Fitting a minibinder to a type VI secretion protein from Aureimonas

This site on a type VI secretion protein from Aureimonas poses a problem of mixed chemistry. Strands, loops and helices bring oily side chains close to charged ones, and a binder must make up for the water it displaces from any polar group. Every structure and binding outcome here is computed rather than measured.

Target sequence: MRDVTLSRRSLLALGLLLPVAGCSLLKKDPPLAKEIEIKKPADGAKIDFLATASPLVNPGRDGVPSPISVRLYILSSPDLFTEANFFELWEKDEATLGATLLGKKELFMTPSDVQRISAPLAPDALAVGVTVGFEEFQKAKWRAIIPLQGEKTLKIRAKIDSESVTLGPQDD

Starting binder, 66 residues: MLFVAFILSLNQEELASAEIEAPFEEALRRAKRLARKPRRRQPVNAYILKVGTPIIVKYLRPEEIQ

Modelled complex:
Amino acid sequence: MRDVTLSRRSLLALGLLLPVAGCSLLKKDPPLAKEIEIKKPADGAKIDFLATASPLVNPGRDGVPSPISVRLYILSSPDLFTEANFFELWEKDEATLGATLLGKKELFMTPSDVQRISAPLAPDALAVGVTVGFEEFQKAKWRAIIPLQGEKTLKIRAKIDSESVTLGPQDD
Amino acid sequence: MLFVAFILSLNQEELASAEIEAPFEEALRRAKRLARKPRRRQPVNAYILKVGTPIIVKYLRPEEIQ
Repeated sequence: MRDVTLSRRSLLALGLLLPVAGCSLLKKDPPLAKEIEIKKPADGAKIDFLATASPLVNPGRDGVPSPISVRLYILSSPDLFTEANFFELWEKDEATLGATLLGKKELFMTPSDVQRISAPLAPDALAVGVTVGFEEFQKAKWRAIIPLQGEKTLKIRAKIDSESVTLGPQDD
Repeated sequence: MLFVAFILSLNQEELASAEIEAPFEEALRRAKRLARKPRRRQPVNAYILKVGTPIIVKYLRPEEIQ
């Protein structure tokens, strides 16, 4: 039996009179499979950030893989990050992100490179974003973002392929 | 201005890198010097990136490194 109800949940609340008990029918297709709660970090929380670049990363017009710039952002809100275009984030990131920008780190990676950094998470952090300066940015998936869920240590990996970046668990 | 130079083999394996704080023309000269080191004994690709911009600001093919 899944108890997905209480606070945030506010909802739905599956009826009290149904405690129903009995239950069996209602378990057929529970509403949402899971609920993600965004939470500020605990005191002393940190990020363990792993970046891996494909051997085929960042081909230019000549098709040859080439070095890439990568930026890690610690943010108090994801909205400005996700709404900005490529040049707003790369050329004017501090102005574009404004007060939501809590921390920034820039890495330079060659094909096949692997880099790991660790940094404290600011107390007001609610998301971590990554941008990658692909030469062919117009067709690339050049950014990714993940919300924080109160982790004491956020262990994430930026997987940088030819013209895309994804954020996910380090064991993925 | 701050630049990073990467010297890569033709298989794009990193052979050398350097941070260079200088005007671009000087950074270019230093990157070419890094690329020409006699002990390499192989052709290389050289890339110069400007810190804070997304795009490689100079790419030098092996024939441009003399």

Each step mutates the current lead, the best binder so far. Initially that is the starting design, which has no reliably modelled position on the target.

Step 1. Y47F removes the hydroxyl from the binder's Tyr47, in strand 3, whose contacts cannot yet be assigned. Is this harmful or helpful to the complex? Prediction: harmful. The variant also lacks a dependable pose, so no contact explains the decline.

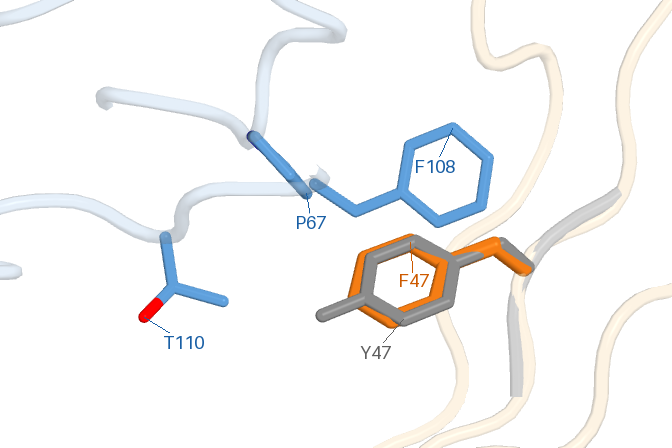
Y47F near the target's Pro67, Phe108 and Thr110, with the old binder laid onto the new pose, the old side chain gray, the new one orange and target residues blue. Throughout, dashed lines are the polar contacts of just the one model drawn; the text counts only contacts that most of the models share.

Step 2. R61I replaces the binder's Arg61, a charged loop residue with no established partner, with a branched hydrocarbon. Is it likely to strengthen binding? Prediction: no, it is probably neutral. The placement stays uncertain, and the lead is unchanged.

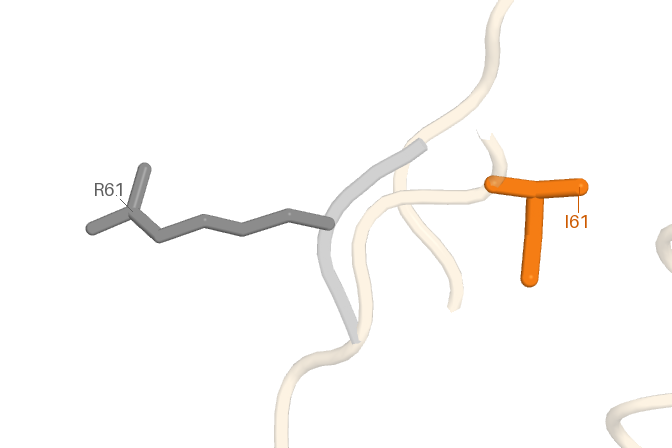
R61I, with the old binder laid onto the new pose and no target residue close enough to draw.

Step 3. P54R puts a flexible cation in place of the binder's Pro54, another loop residue without known contacts. Does it help, hurt or make no difference? Prediction: it hurts. Proline may usefully stiffen the loop, but with neither design convincingly placed, that is conjecture.

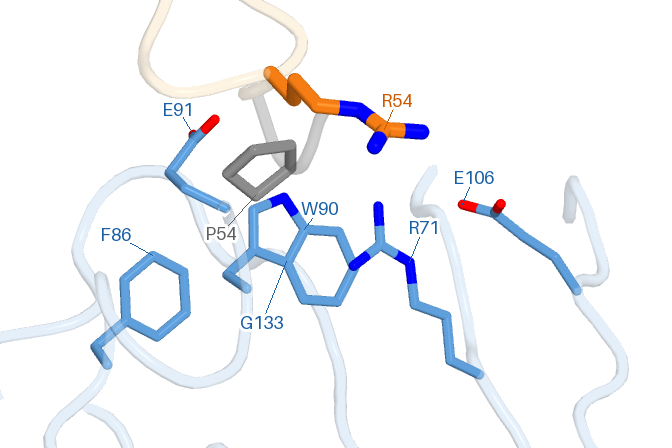
P54R beside the target's Arg71, Phe86, Trp90 and Glu91.

Step 4. Y59R exchanges the binder's Tyr59, in strand 4 and so far without assignable contacts, for arginine. Is the variant expected to bind more strongly? Prediction: yes, it appears to. A credible pose emerges, with Arg59 forming a salt bridge to the target's Glu135. Pairing with this acidic loop plausibly helps orient the binder. The variant becomes the current lead.

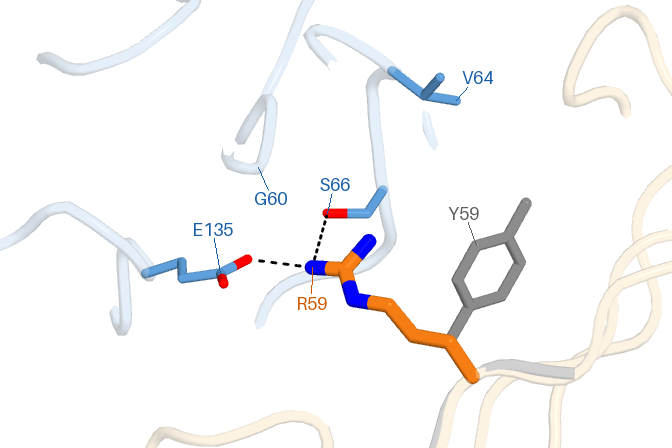
Y59R with the target's Val64, Ser66 and Glu135, the old binder laid onto the new pose.

Step 5. The binder's Phe6, in strand 1, rests against the target's Pro67, Phe108 and Thr110. Would one anticipate F6L to bind less well than the current lead? Prediction: yes, far less well. The pose is no longer dependable. Leucine is hydrophobic too, but probably cannot replace a broad ring spanning three residues.

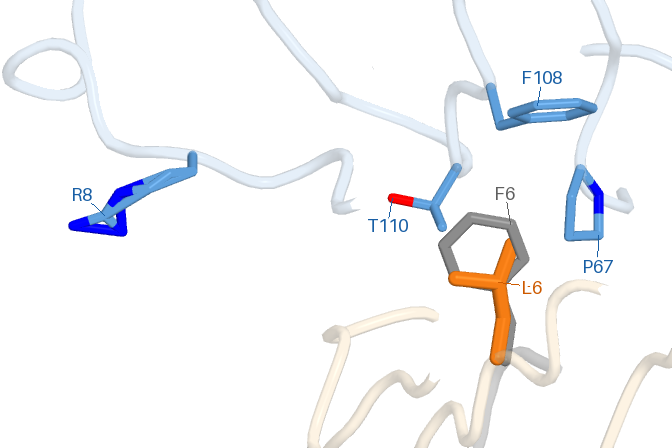
F6L with the target's Pro67, Phe108 and Thr110.

Step 6. On the same strand, the binder's Leu8 lies against the target's Pro67 and Thr110. Is L8I harmful or helpful? Prediction: harmful. Ile8 keeps both partners, but the pose shifts. The binder's Gln12 loses its contact with the target's Val64 and its hydrogen bond to the Pro65 backbone, while the binder's Arg59 trades the target's Glu135 for Asp62. Branching nearer the backbone may seat the strand differently.

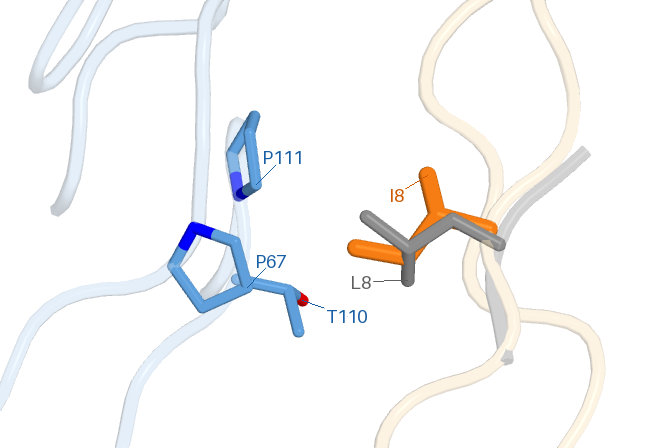
L8I with the target's Pro67, Thr110 and Pro111.

Step 7. The binder's loop residue Gln12 touches the target's Val64 and Pro111 and hydrogen-bonds to the Pro65 backbone. The binder's Leu49, in strand 3, meets the target's Pro67 and Ile68. Are Q12A and L49F together likely to strengthen binding? Prediction: yes, likely. Ala12 sits against the target's Pro65 and Pro111, and Phe49 adds Ser69 and Phe108 to leucine's partners.

As the pose shifts, the binder's Pro54 gains a backbone hydrogen bond to the target's Ser69, and the binder's Glu14 moves away from the like-charged target Asp113. Wider ring packing is a plausible benefit, but neither mutation can be credited alone. Both are carried forward.

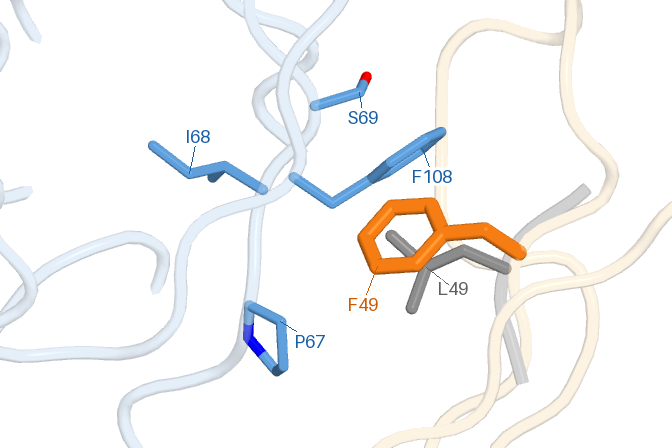
L49F with the target's Pro67, Ile68, Ser69 and Phe108.

Step 8. The binder's Gly52, in a loop, makes a backbone hydrogen bond to the target's Arg71. Does G52Y help, hurt or make no difference? Prediction: it hurts. Tyr52 keeps that bond, adds one to the target's Glu106, and leans on Arg71, Lys104 and Glu106. Elsewhere, the binder's Arg61 pairs with the target's Asp62, while the binder's Leu8 leaves the target's Thr110. The added contacts do not explain the decline; perhaps the loop needs glycine's conformational freedom.

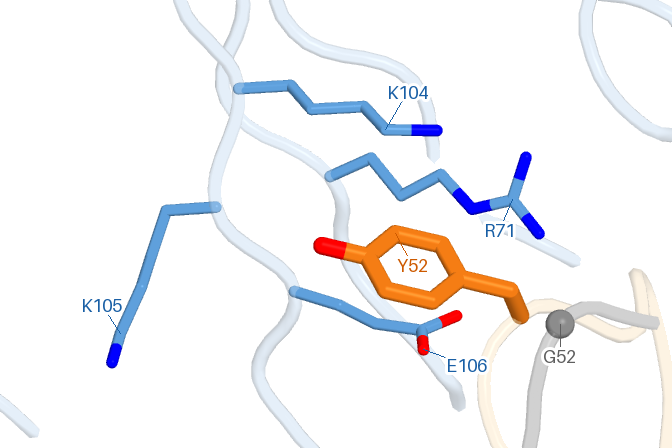
G52Y with the target's Arg71, Lys104 and Glu106.

Step 9. The binder's Phe6 covers the target's Pro67, Phe108 and Thr110. The binder's Pro54 bonds through its backbone to the target's Ser69 and nestles against Phe86, Trp90 and Glu91. Is a variant with F6V and P54Y expected to bind more strongly? Prediction: no, it appears to bind far more weakly. No reliable pose remains. Two packing sites change at once, so the blame cannot be divided.

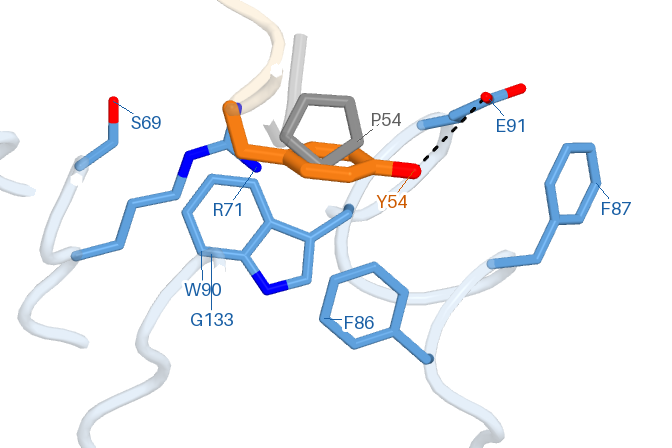
P54Y among the target's Ser69, Phe86, Trp90 and Glu91.

Step 10. The binder's Phe49 spans the target's Pro67, Ile68, Ser69 and Phe108. Would one anticipate F49H to bind less well than the current lead? Prediction: yes, weaker binding is anticipated. His49 retains only Ser69 and Phe108. Its smaller, more polar ring seems poorly suited to this largely hydrophobic patch.

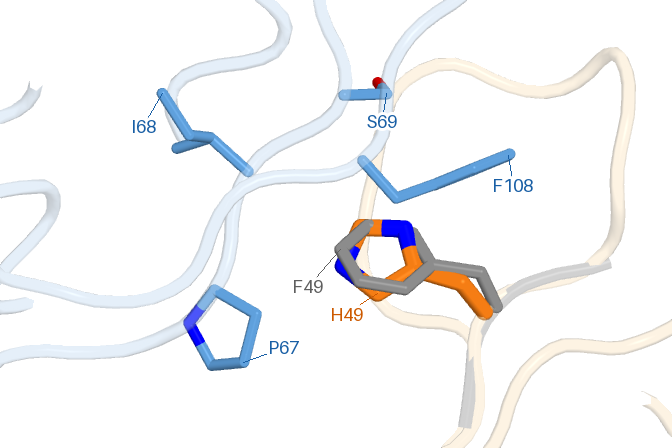
F49H with the target's Pro67, Ile68, Ser69 and Phe108.

Step 11. F6L returns, now in a lead carrying Ala12 and Phe49, where the binder's Phe6 still meets the target's Pro67, Phe108 and Thr110. Is it harmful or helpful here? Prediction: harmful. The pose survives this time, but Leu6 reaches only Pro67. The improved surroundings may cushion the loss of the ring without making up for it.

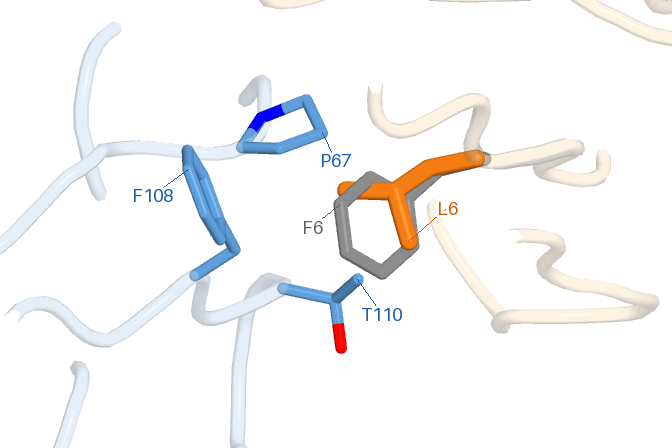
F6L in the newer lead, with the target's Pro67, Phe108 and Thr110.

Step 12. F6T puts a small polar residue at that same binder position, while N45A trims the binder's Asn45, in strand 3, which only grazes the target's Val64. Is the pair likely to strengthen binding? Prediction: no, it probably weakens it greatly. The binder has no trustworthy placement. The leucine results make the loss of Phe6 a likely cause, although N45A is not tested alone.

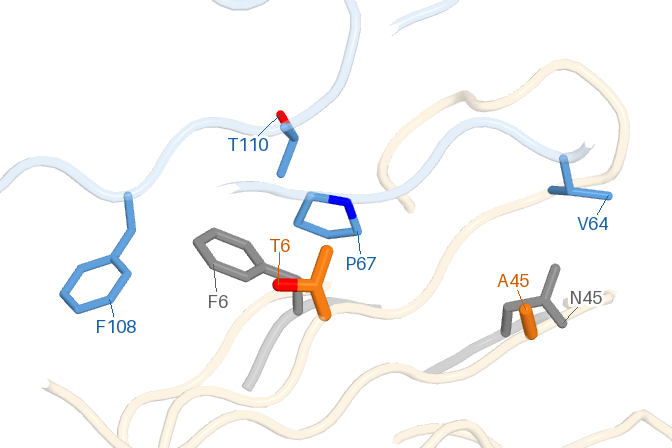
F6T and N45A with the target's Val64, Pro67, Phe108 and Thr110.

Step 13. The binder's Leu8 now contacts the target's Pro67, Thr110 and Pro111. Does L8E help, hurt or make no difference? Prediction: it hurts badly. The model no longer settles on a pose. A carboxylate would probably have to shed water against these uncharged residues, with no positive partner to compensate.

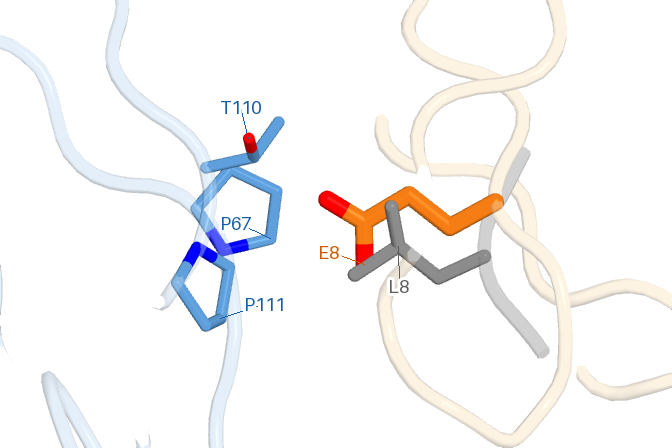
L8E with the target's Pro67, Thr110 and Pro111.

Step 14. The binder's loop residue Thr53 just brushes the target's Ser69, Arg71, Trp90 and Glu106. Is the T53E variant expected to bind more strongly? Prediction: yes, it appears to. Glu53 only skims Ser69, so its own contacts do not explain the gain. Elsewhere, the binder's Arg61 gains a salt bridge to the target's Asp62, while the binder's Glu14 comes near the like-charged target Asp113 again. The benefit may be indirect, and T53E joins the lead.

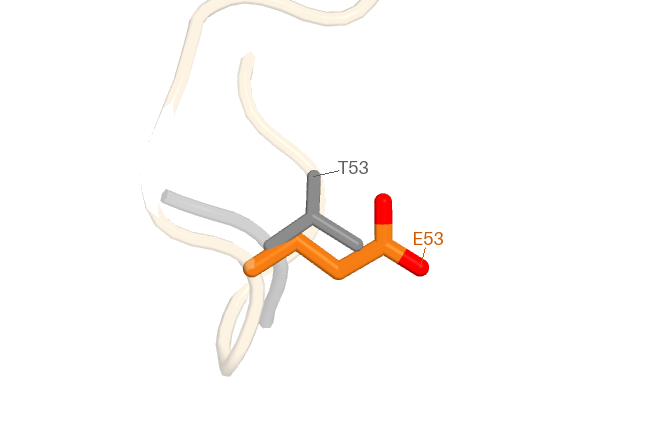
T53E, with no target residue close enough to draw.

Step 15. In the same loop, the binder's Ile55 makes only glancing contact with the target's Gly133, Phe134 and Glu135. Would one anticipate I55F to bind less well than the current lead? Prediction: no, better binding is anticipated. Phe55 settles against the target's Phe86, Gly133, Glu135 and Phe137, although the binder's Arg61 loses its salt bridge. The longer, flat side chain probably fills an aromatic recess that isoleucine cannot. I55F is kept.

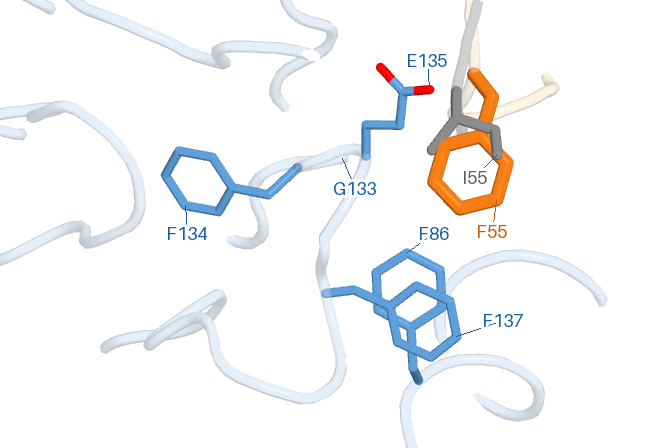
I55F with the target's Phe86, Gly133, Phe134, Glu135 and Phe137.

Step 16. The binder's Tyr47 lies along the target's Ser66 and Pro67. Is Y47L harmful or helpful? Prediction: harmful. Leu47 holds only Pro67. The binder's Phe55 also loses the target's Gly133, and the binder's Arg59 loses its salt bridge, by now made with the target's Asp62. Since phenylalanine also fares worse in step 1, tyrosine's full reach, hydroxyl included, may matter, though that earlier comparison lacks a reliable pose.

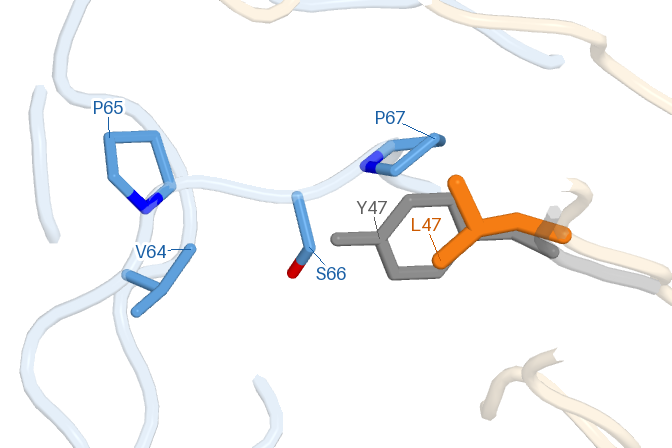
Y47L with the target's Val64, Pro65, Ser66 and Pro67.

Step 17. F49Y adds a hydroxyl to the binder ring that covers the target's Pro67, Ile68, Ser69 and Phe108. Is it likely to strengthen binding? Prediction: no, it probably weakens it. Tyr49 keeps those partners and hydrogen-bonds to the target backbone at Pro67, Ile68 and Ser69, but the binder's Pro54 loses the target's Phe86. The new bonds may not repay the cost of burying a hydroxyl. As with histidine, a more polar ring is disfavored.

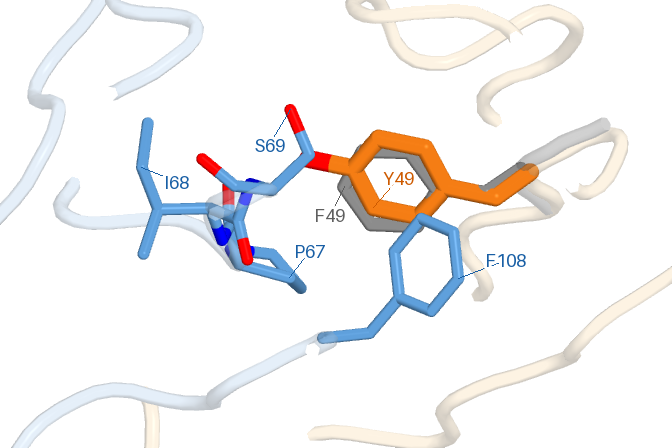
F49Y with the target's Pro67, Ile68, Ser69 and Phe108.

Step 18. The binder's Tyr47 touches the target's Ser66 and Pro67, and the binder's Phe55 touches the target's Phe86, Gly133, Glu135 and Phe137. Do Y47W and F55K together help, hurt or make no difference? Prediction: they hurt badly. Trp47 keeps tyrosine's partners and adds the target's Val64. Lys55 meets the target's Trp90 and Glu135, making a salt bridge and a hydrogen bond to the latter's backbone, but leaves Phe86, Gly133 and Phe137. Lost aromatic packing may outweigh the charge pairing, though neither mutation is isolated.

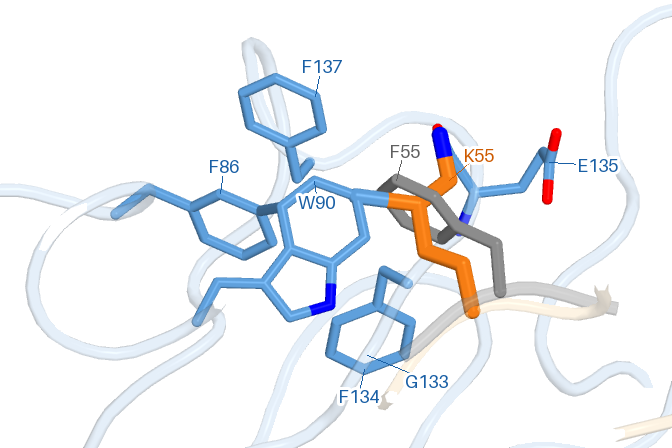
F55K with the target's Phe86, Trp90, Glu135 and Phe137.

The best design overall is the lead from step 15, carrying Q12A, L49F, T53E, I55F and Y59R. It is predicted to bind far better than the start, with a confidently modelled interface.

Final binder: MLFVAFILSLNAEELASAEIEAPFEEALRRAKRLARKPRRRQPVNAYIFKVGEPFIVKRLRPEEIQ

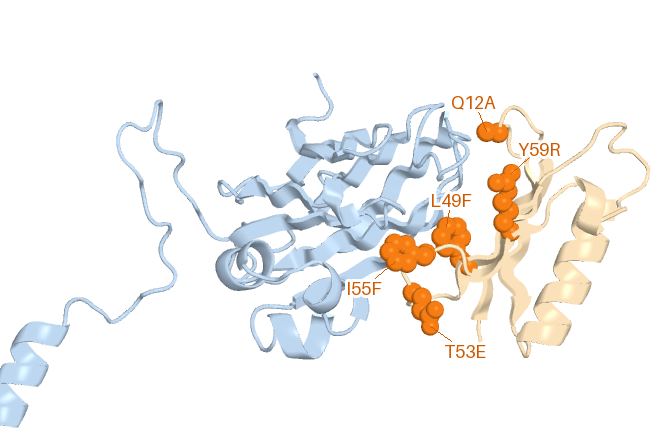
The whole final complex, with the target pale blue, the binder pale orange and side chains that differ from the start shown as orange spheres.

The predictions favor a binder that covers two hydrophobic patches. Around the target's Pro67, Phe108 and Thr110, they favor phenylalanine at binder positions 6 and 49, leucine at 8 and tyrosine at 47. The binder's Val4, Ala12 and Val51 add packing, though none is tested alone. At the target's Phe86, Trp90 and Phe137, they favor the binder's Pro54 and Phe55, with nearby Gly52 left small and bonding through its backbone to the target's Arg71 and Glu106.

At the edges, the predictions favor binder Arg59, within reach of the target's Asp62 or Glu135, and binder Glu53, for reasons that remain unclear. They argue against shrinking the rings at binder positions 6 and 47, putting isoleucine or an acid at 8, making 49 more polar, or adding bulk at 52. On this surface, extra hydrogen bonds and salt bridges are not expected to guarantee a gain, especially when hydrophobic packing is lost along the way.